# Nanobody variants against a molybdate transport regulator

The target is the molybdate transport system regulatory protein from Glaciimonas, possibly a single domain of it.

Target sequence: MIDSKSIRLRVMRGDVIAFGPGKAALLLAIAEHGSISAAARSLEMSYRRAWMLVEEMNVSFQQPLVATATGGANGGGARITELARTILTRYERMSLKAAQAVAQDMAYIETLMIAEDKAFFAE

Starting nanobody, numbered sequentially along the chain: EVQLVESGGGLVQTGGSLRLSCTASGSNVKFLIMGWYRQVPGTQYELVAGIGILGSTYYEDSVKGRFTISRDNAKNTLYLQMNSLKPEDTGMYYCAGQSLRTGDYSWGQGTQVTVSS

Structure prediction before any mutation:
């Protein structure tokens, strides 16, 4: 039985994280809540930071990942685009395949790590 | 911190079917991408099938058309319907989940599938 803690994948474009865990979580929250502000609240993220991540995603790819609308309820409705859904699908598959590829090496590294109940950041 | 419990493995003859289940519990289960992996002892883990948070699916080529992954979000349960089983499908099958929010992985204890000729 392997209990891998984590690997975190980032797709880099120069110094910018074009896509990674934070942006993936924000896209999913926008898809669920229909607005950037509600998504930010669900992630305990400031509205300013959520907008910064949206802007970064929208300039990092050939088409926007988040579309906003001014119609309907006040507060800036938002949705994720078909390109965003495609990138999420690929990113999810990358994450699953990466776990497969590193599982034995990660298990070995874990035998060299300190016990969970003594991990510095765990308490 | 997600706990995963697999069930449904067993011994089956070539051409038979099994349905594996994996129930997830704990916090953050709604941000979980999930998959089924298999291993014959002494070999690398093989991703058999995966399902994304928005419902997209992935299948390894050797199982396409024979296996179907699905998820019941109300029960936090992942399924793998395995049809037309072959001896090369024999192995230990693991359910795994990764939080896209944190990157953390959880693995189940595994359930044995044995396909006899």
């Amino acid at each position: 039985m392997i209990d891998s803690k984590s690997i975190r994948l980032r797709v880099m474009r120069g110094d910018v994280i074009a896509f990674g865990p934070g942006k993936a979580a924000l896209l999913l929250a926008i898809a669920e809540h229909g607005s950037i502000s509600a998504a930010a609240r669900s992630l305990e993220m400031s509205y300013r930071r959520a907008w910064m991540l949206v802007e970064e995603m929208n300039v990092s790819f050939q088409q926007p990942l988040v579309a906003t609308a001014t119609g309907g309820a006040n507060g800036g409705g938002a949705r994720i685009t078909e390109l965003a859904r495609t990138i999420l699908t690929r990113y999810e598959r990358m994450s699953l395949k990466a776990a497969q590829a590193v599982a034995q090496d990660m298990a070995y590294i874990e035998t060299l790590m300190i016990a969970e109940d003594k991990a510095f950041f765990a308490e | 911190e997600v706990q995963l419990v697999e069930s449904g493995g067993g011994l089956v003859q070539t051409g038979g079917s099994l349905r594996l289940s994996c129930t997830a519990s704990g916090s953050n289960v709604k941000f979980l991408i999930m998959g089924w992996y298999r291993q014959v002892p002494g070999t690398q883990y093989e991703l058999v099938a995966g399902i994304g948070i928005l419902g997209s699916t992935y299948y390894e080529d050797s199982v396409k058309g024979r296996f179907t992954i699905s998820r019941d979000n109300a029960k936090n349960t992942l399924y793998l319907q395995m049809n037309s089983l072959k001896p090369e499908d024999t192995g230990m099958y693991y359910c795994a989940g990764q939080s896209l929010r944190t990157g953390d992985y959880s693995w189940g204890q595994g359930t044995q599938v044995t396909v006899s000729s």

All structures and binding effects here are computed estimates that no experiment has tested.

## Variant 1

Is I53->R + Q98->K a predicted upgrade over the starting nanobody?

Result: No, it's a large predicted downgrade, so the start remains the running best. There, I53 in CDR2 packs against target L28 and hydrogen-bonds through its backbone to target E92, while Q98 in CDR3 bonds to the backbone of target I7. The variant has no reliable docked structure, so neither new positive charge can be singled out.

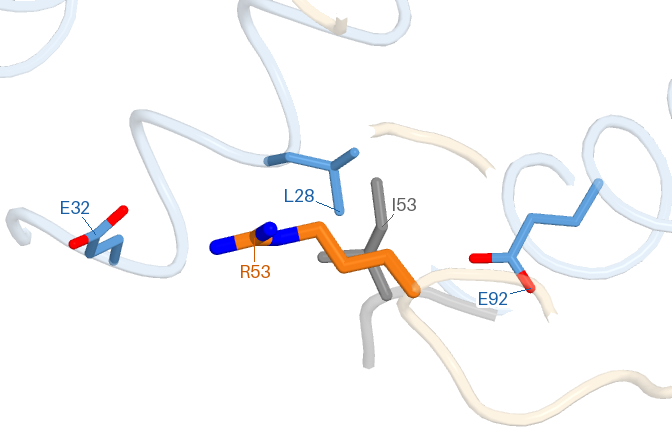
I53->R near target L28, E32 and E92, with the old side chain gray, the new one orange and target residues blue. The close-ups each come from a single predicted structure, whose polar contacts are dashed; a bond that most other predictions lack is treated as absent in the text.

## Variant 2

Going by the predictions, would you keep L54->K + Y58->F + D104->E or drop it?

Result: Drop it; predicted binding suffers badly. In CDR2, L54 rests on target L28, and Y58 on target R93 and K97. D104 in CDR3 only grazes the target. Lysine may suit a hydrophobic contact poorly, but without a trustworthy pose that is conjecture.

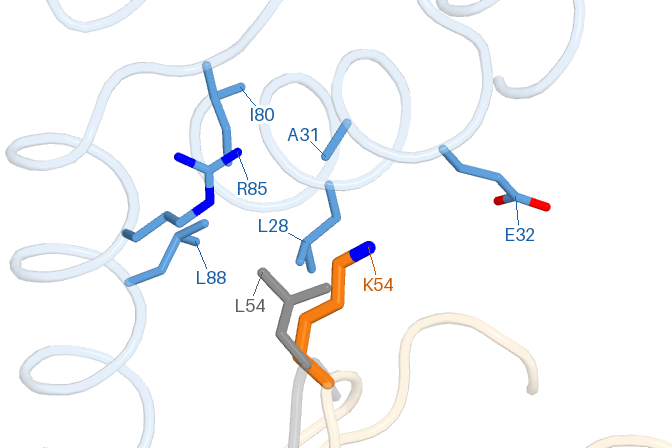
L54->K beside target L28, A31, I80 and L88.

## Variant 3

I need a binder predicted to be at least as good as the running best. Does I53->R + L54->Y clear that bar?

Result: No, it is predicted to fall far short. Both mutations replace aliphatic side chains touching target L28 with larger, more polar ones. No convincing complex emerges to show which matters.

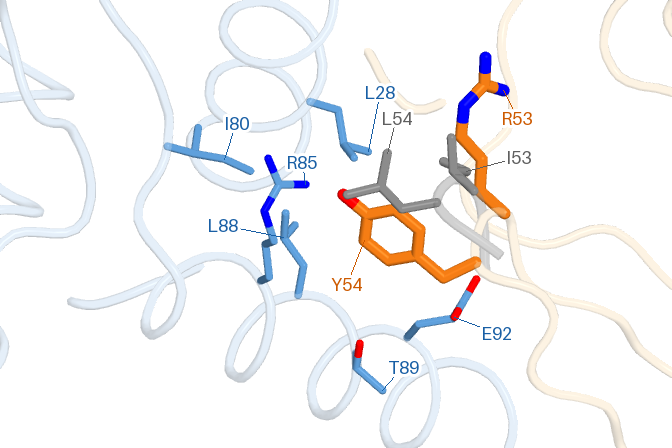
I53->R + L54->Y with target L28, L88 and E92.

## Variant 4

Is Y58->E + R101->L expected to weaken or strengthen binding?

Result: It weakens predicted binding sharply. E58 trades tyrosine's packing for a salt bridge to target R93. L101 in CDR3 still touches target A25 but loses arginine's packing and hydrogen bond with target L43. Some packing appears elsewhere, while binder Y45 and S56 lose hydrogen bonds to target Q100 and T89. A new salt bridge evidently does not guarantee a gain.

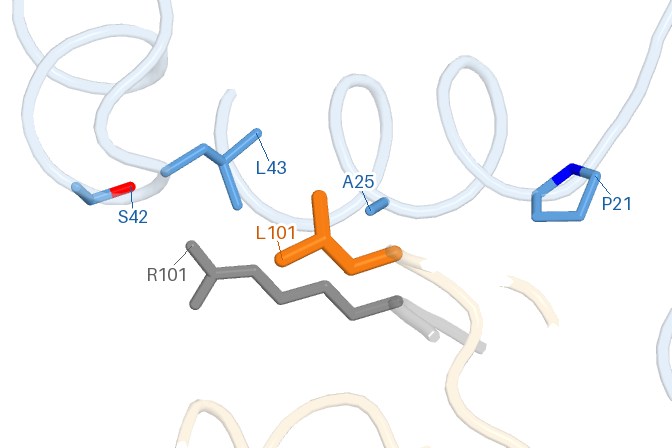
R101->L near target A25, S42 and L43.

## Variant 5

What does I33->V + D104->W do to the modelled strength of the complex?

Result: It strengthens the modelled complex, and this variant becomes the running best. V33 in CDR1 keeps isoleucine's packing on target E92 and L96 with one carbon fewer. W104, like the aspartate, only brushes the target's N-terminal loop. Binder K30 loses its salt bridge to target E32, and binder F31 leaves target L28, so the contacts don't explain the gain.

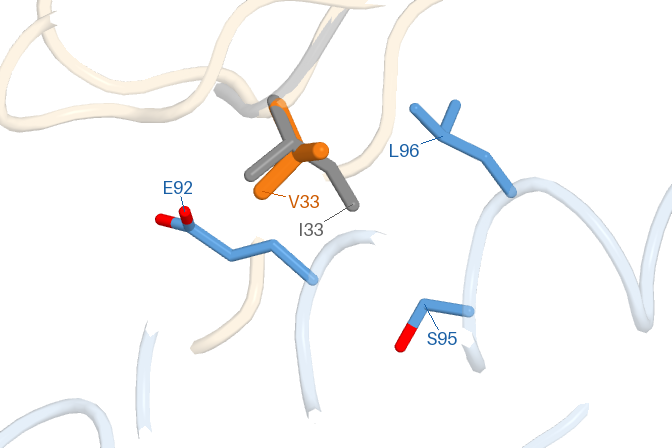
I33->V against target E92, S95 and L96.

## Variant 6

Is V33->D + G52->H + Y58->A a predicted upgrade over the running best?

Result: No, it's a steep predicted downgrade, with no dependable pose. Aspartate puts a negative charge where valine packs on target E92 and L96, which plausibly causes repulsion. Histidine adds bulk at a CDR2 glycine close to target E92, and alanine removes the ring lying on target R93. Any of these could contribute.

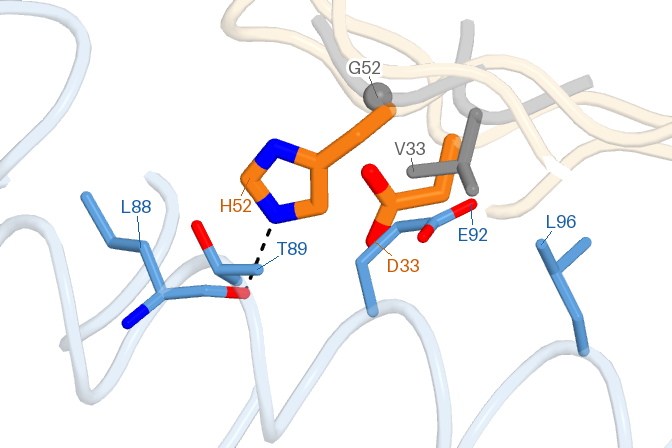
V33->D + G52->H with target E92 and L96.

## Variant 7

On predicted binding, would you keep I53->F + L54->F or drop it?

Result: Drop it; predicted binding suffers. F53 retains the old contacts and adds packing on target E92. F54 extends leucine's reach from target L28 and L88 to A31 and I80. However, binder S56 loses its bond to target T89, and binder L100 leaves target Y91. The rings may gain contact at their neighbors' expense.

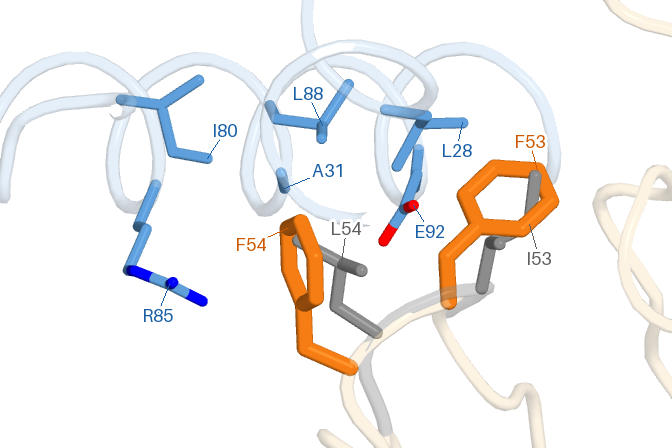
I53->F + L54->F among target L28, A31, I80, L88 and E92.

## Variant 8

I need predicted binding no worse than the running best's. Does G26->F + G50->S deliver?

Result: No, the prediction falls well short, and docking is uncertain. G26 in CDR1 has no lasting target contact, and G50 in CDR2 just skims target L96. Glycine permits tight spacing and unusual backbone angles, either of which a side chain might disturb.

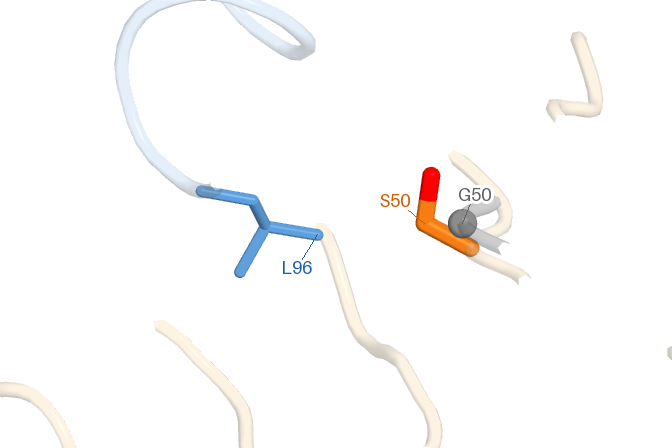
G50->S next to target L96.

## Variant 9

Does I53->R + R101->L + Y105->W weaken or strengthen predicted binding?

Result: It strengthens predicted binding, giving a new running best. In CDR3, W105 spreads over target S95, L96 and A99, where tyrosine covers only A99. L101 swaps a hydrogen bond to the backbone of target L43 for packing on target A25. R53 preserves isoleucine's contacts with target L28 and E92. Binder K30 and F31 also re-engage the target.

The broader ring is a plausible contributor, though it is not tested alone. R53 and L101 both appear in earlier losing variants, so their value seems to depend on context.

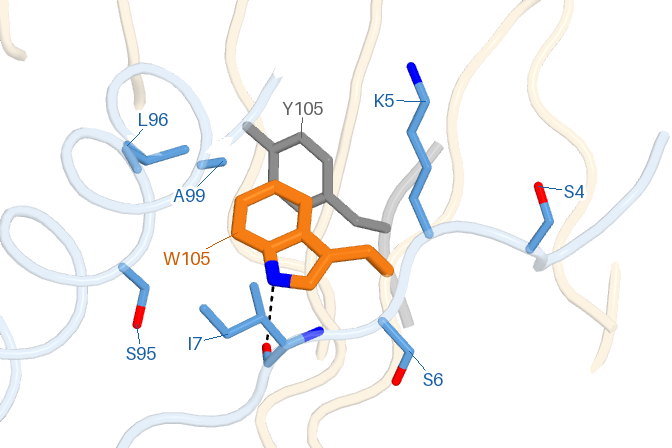
Y105->W near target S6, S95, L96 and A99.

## Variant 10

How is K30->R + F31->Q + L54->F expected to affect the strength of the complex?

Result: It weakens the modelled complex greatly. In CDR1, R30 fails to keep lysine's salt bridge with target E32 despite having the same charge. Polar Q31 gives up phenylalanine's packing on target A25, L28 and L43. F54 again reaches target A31 and I80, apparently without making up for these losses.

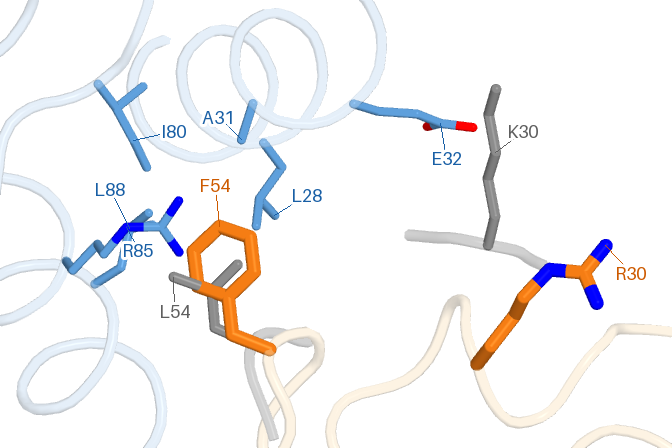
K30->R + L54->F with target L28, A31, E32 and I80.

## Variant 11

Do the predictions make L101->R + W105->F an upgrade over the running best?

Result: No, it's a predicted downgrade. R101 makes no stable contact where leucine packs on target A25. F105 keeps target A99 and touches S6, but leaves S95 and L96. This suggests that the leucine, the tryptophan or both contribute to the gain in variant 9.

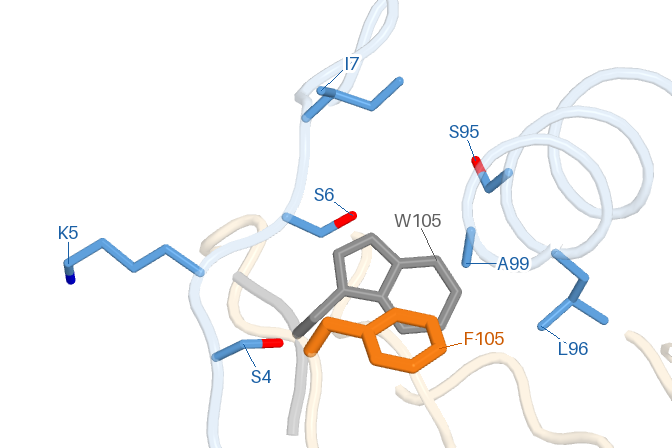
W105->F near target S6, S95, L96 and A99.

## Variant 12

Would you keep or drop V33->L + Y58->V, given its modelled binding?

Result: Drop it; modelled binding suffers heavily. L33 touches target E92 and L96 just as valine does, and position 58 makes little contact before or after. Nearby, binder L32 moves onto target A24 and L28, while binder K30 and F31 lose contacts. Leucine's different branching may shift CDR1, but the contacts hardly explain so large a drop.

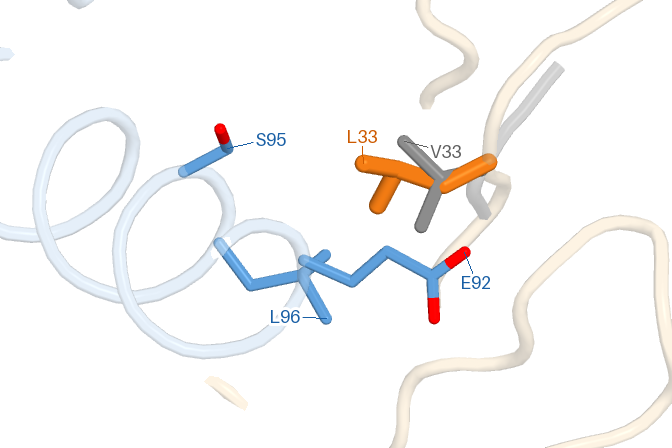
V33->L against target E92, S95 and L96.

## Variant 13

I need at least the running best's predicted affinity. Does F31->G + L100->T clear that bar?

Result: No, its predicted affinity falls short. Glycine removes the ring's packing on target A25, L28 and L43. In CDR3, the smaller T100 keeps target A24 and L28 and adds A25, but no longer reaches Y91 or E92. Reduced hydrophobic coverage is a likely cause, and the salt bridge from binder K30 disappears too.

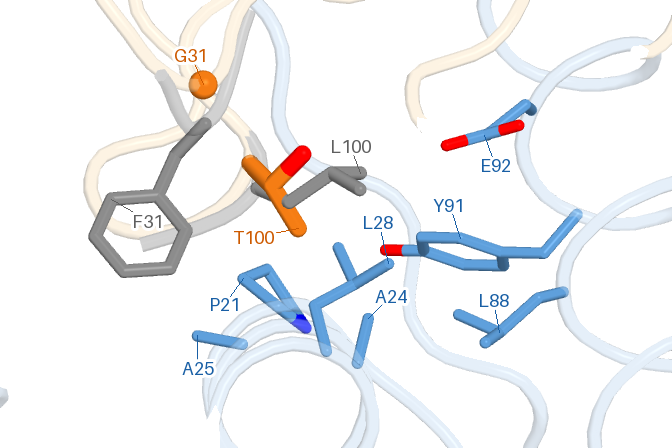
F31->G + L100->T with target A24, A25, L28, Y91 and E92.

## Variant 14

Is F31->L + T102->I predicted to weaken or strengthen binding?

Result: It weakens predicted binding. L31 is hydrophobic yet holds none of phenylalanine's contacts, suggesting that shape matters too. I102 in CDR3 loses threonine's faint contact with target R8 and P21, and binder L100 slips off target A24 and E92.

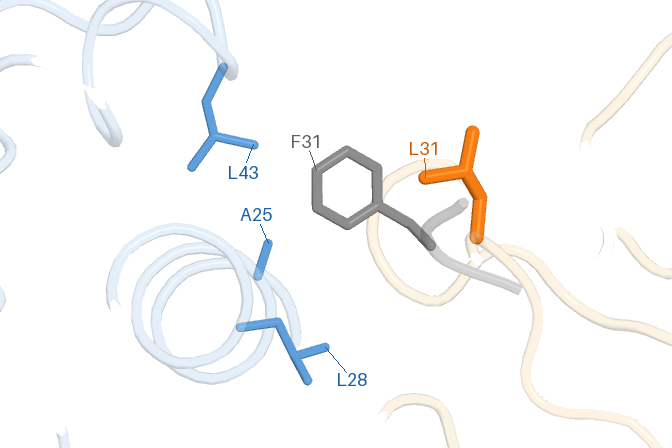
F31->L near target A25, L28 and L43.

## Variant 15

What does G35->V + I51->V + S56->K do to the complex's predicted strength?

Result: It weakens the predicted complex severely, leaving no credible pose. G35 in CDR1 and I51 in CDR2 sit at the edge of target L96, and S56 lightly touches target T89 and E92. Valine at 35 or lysine at 56 might crowd the interface, but the cause is unresolved.

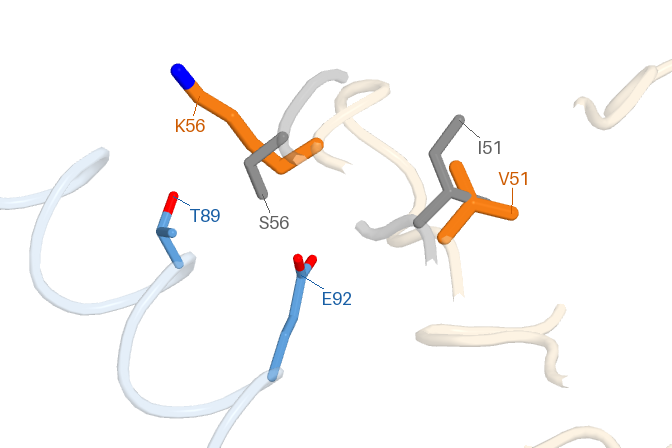
I51->V + S56->K with target T89 and E92.

## Variant 16

Is L54->Y + G103->K expected to be an upgrade over the running best?

Result: No, it's a major predicted downgrade, and the binder's placement is uncertain. L54 packs on target L28, R85 and L88, where tyrosine may be too large. G103 in CDR3 lies close to target I7, R8 and P21, so lysine could add both crowding and charge repulsion.

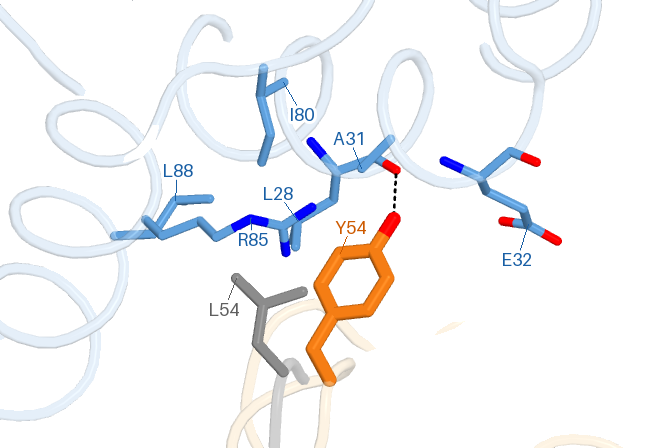
L54->Y among target L28, I80, R85 and L88.

## Variant 17

Judging by computed binding, would you keep Q98->T + L101->Q or drop it?

Result: Drop it; computed binding declines. T98 loses glutamine's hydrogen bond to target S95, probably because it is too short. Polar Q101 loses leucine's packing on target A25. Neither finds a replacement contact.

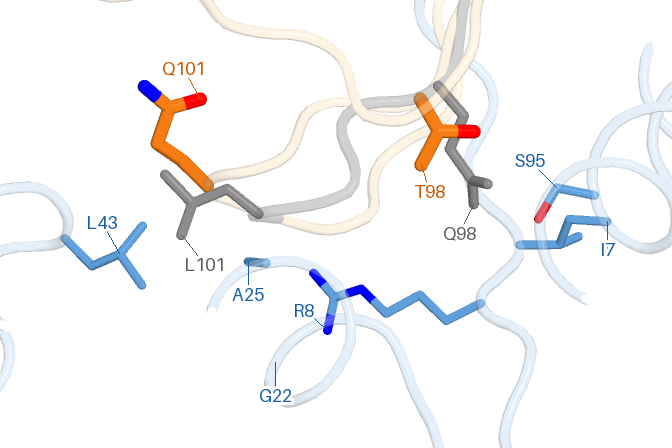
Q98->T + L101->Q with target A25, L43 and S95.

## Variant 18

I need a variant predicted to match or beat the running best. Does M34->F + L54->I + Y58->D qualify?

Result: No, it is predicted to fall short. Position 34 in CDR1 stays marginal to target L96, and D58 only grazes the positively charged target R93 and K97. I54 retains target R85 and L88 but loses L28, perhaps because isoleucine branches closer to the backbone than leucine.

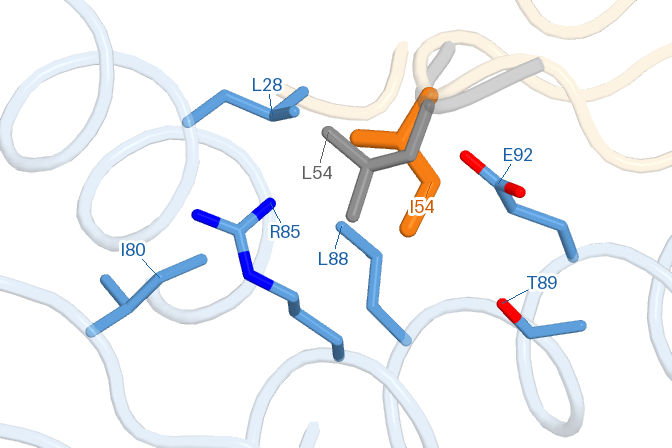
L54->I near target L28, R85 and L88.

## Variant 19

Does L32->I + W104->D weaken or strengthen modelled binding?

Result: It strengthens modelled binding and becomes the running best. I32 in CDR1 packs on target P21, A24 and L28, where leucine has no consistent contact, although binder F31 loses its packing. D104 replaces tryptophan's packing on target R8 with a salt bridge and hydrogen-bonds to target S6. Binder R53 also gains a salt bridge to target E32.

The starting nanobody's aspartate 104 barely reaches the target, so the accumulated mutations may position it better. Neither change in this pair is tested alone.

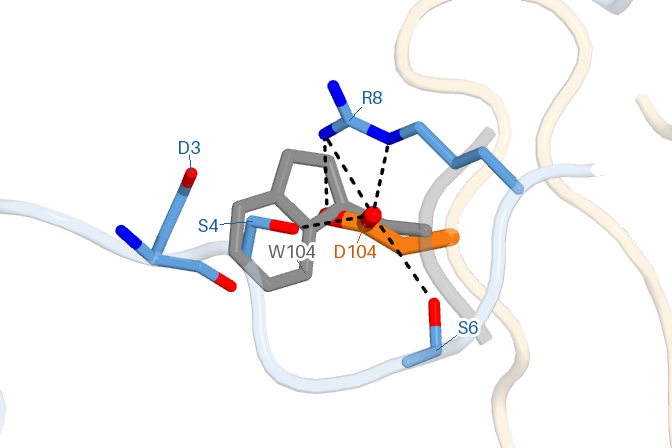
W104->D beside target S6 and R8.

## The overall best

Variant 19 is the overall best, with a confident modelled interface and far better predicted binding than the start. It carries L32->I + I33->V + I53->R + R101->L + Y105->W, and position 104 is back to aspartate.

Final sequence: EVQLVESGGGLVQTGGSLRLSCTASGSNVKFIVMGWYRQVPGTQYELVAGIGRLGSTYYEDSVKGRFTISRDNAKNTLYLQMNSLKPEDTGMYYCAGQSLLTGDWSWGQGTQVTVSS

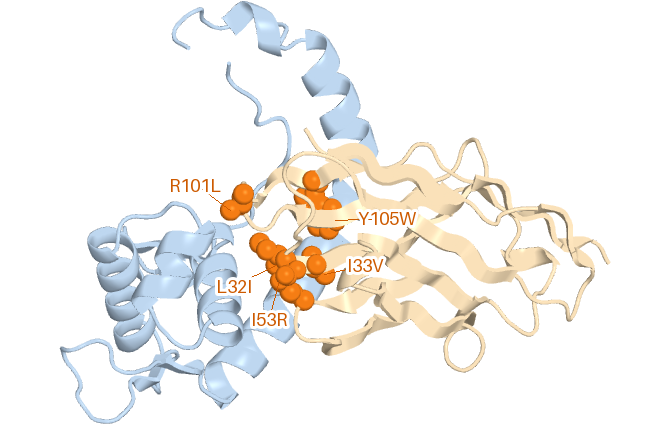
The whole final complex, with the target pale blue, the binder pale orange and side chains that differ from the start as orange spheres.

## What this target wants from a binder

The predictions favor hydrophobic coverage of two helical patches. Around target A25, L28 and L43, binder I32, L54, L100 and L101 supply aliphatic packing. Along the target helix from E92 to A103, they favor a compact valine at binder 33 and a broad tryptophan at 105, supported by Y58 and framework residues Y37, Y45, L47 and W107.

Around these patches, the models favor matched polar partners. Binder K30 and R53 pair with target E32, and binder D104 with target R8 and S6. Binder S56 and Q98 hydrogen-bond to target T89 and S95.

The predictions disfavor variants that replace binder L54, F31 or Y58, put aspartate or leucine at 33, or add side chains at glycines 26, 35, 50, 52 and 103. Every mutation here comes with others, so these are tendencies of combinations, and extra contacts alone do not ensure better predicted binding.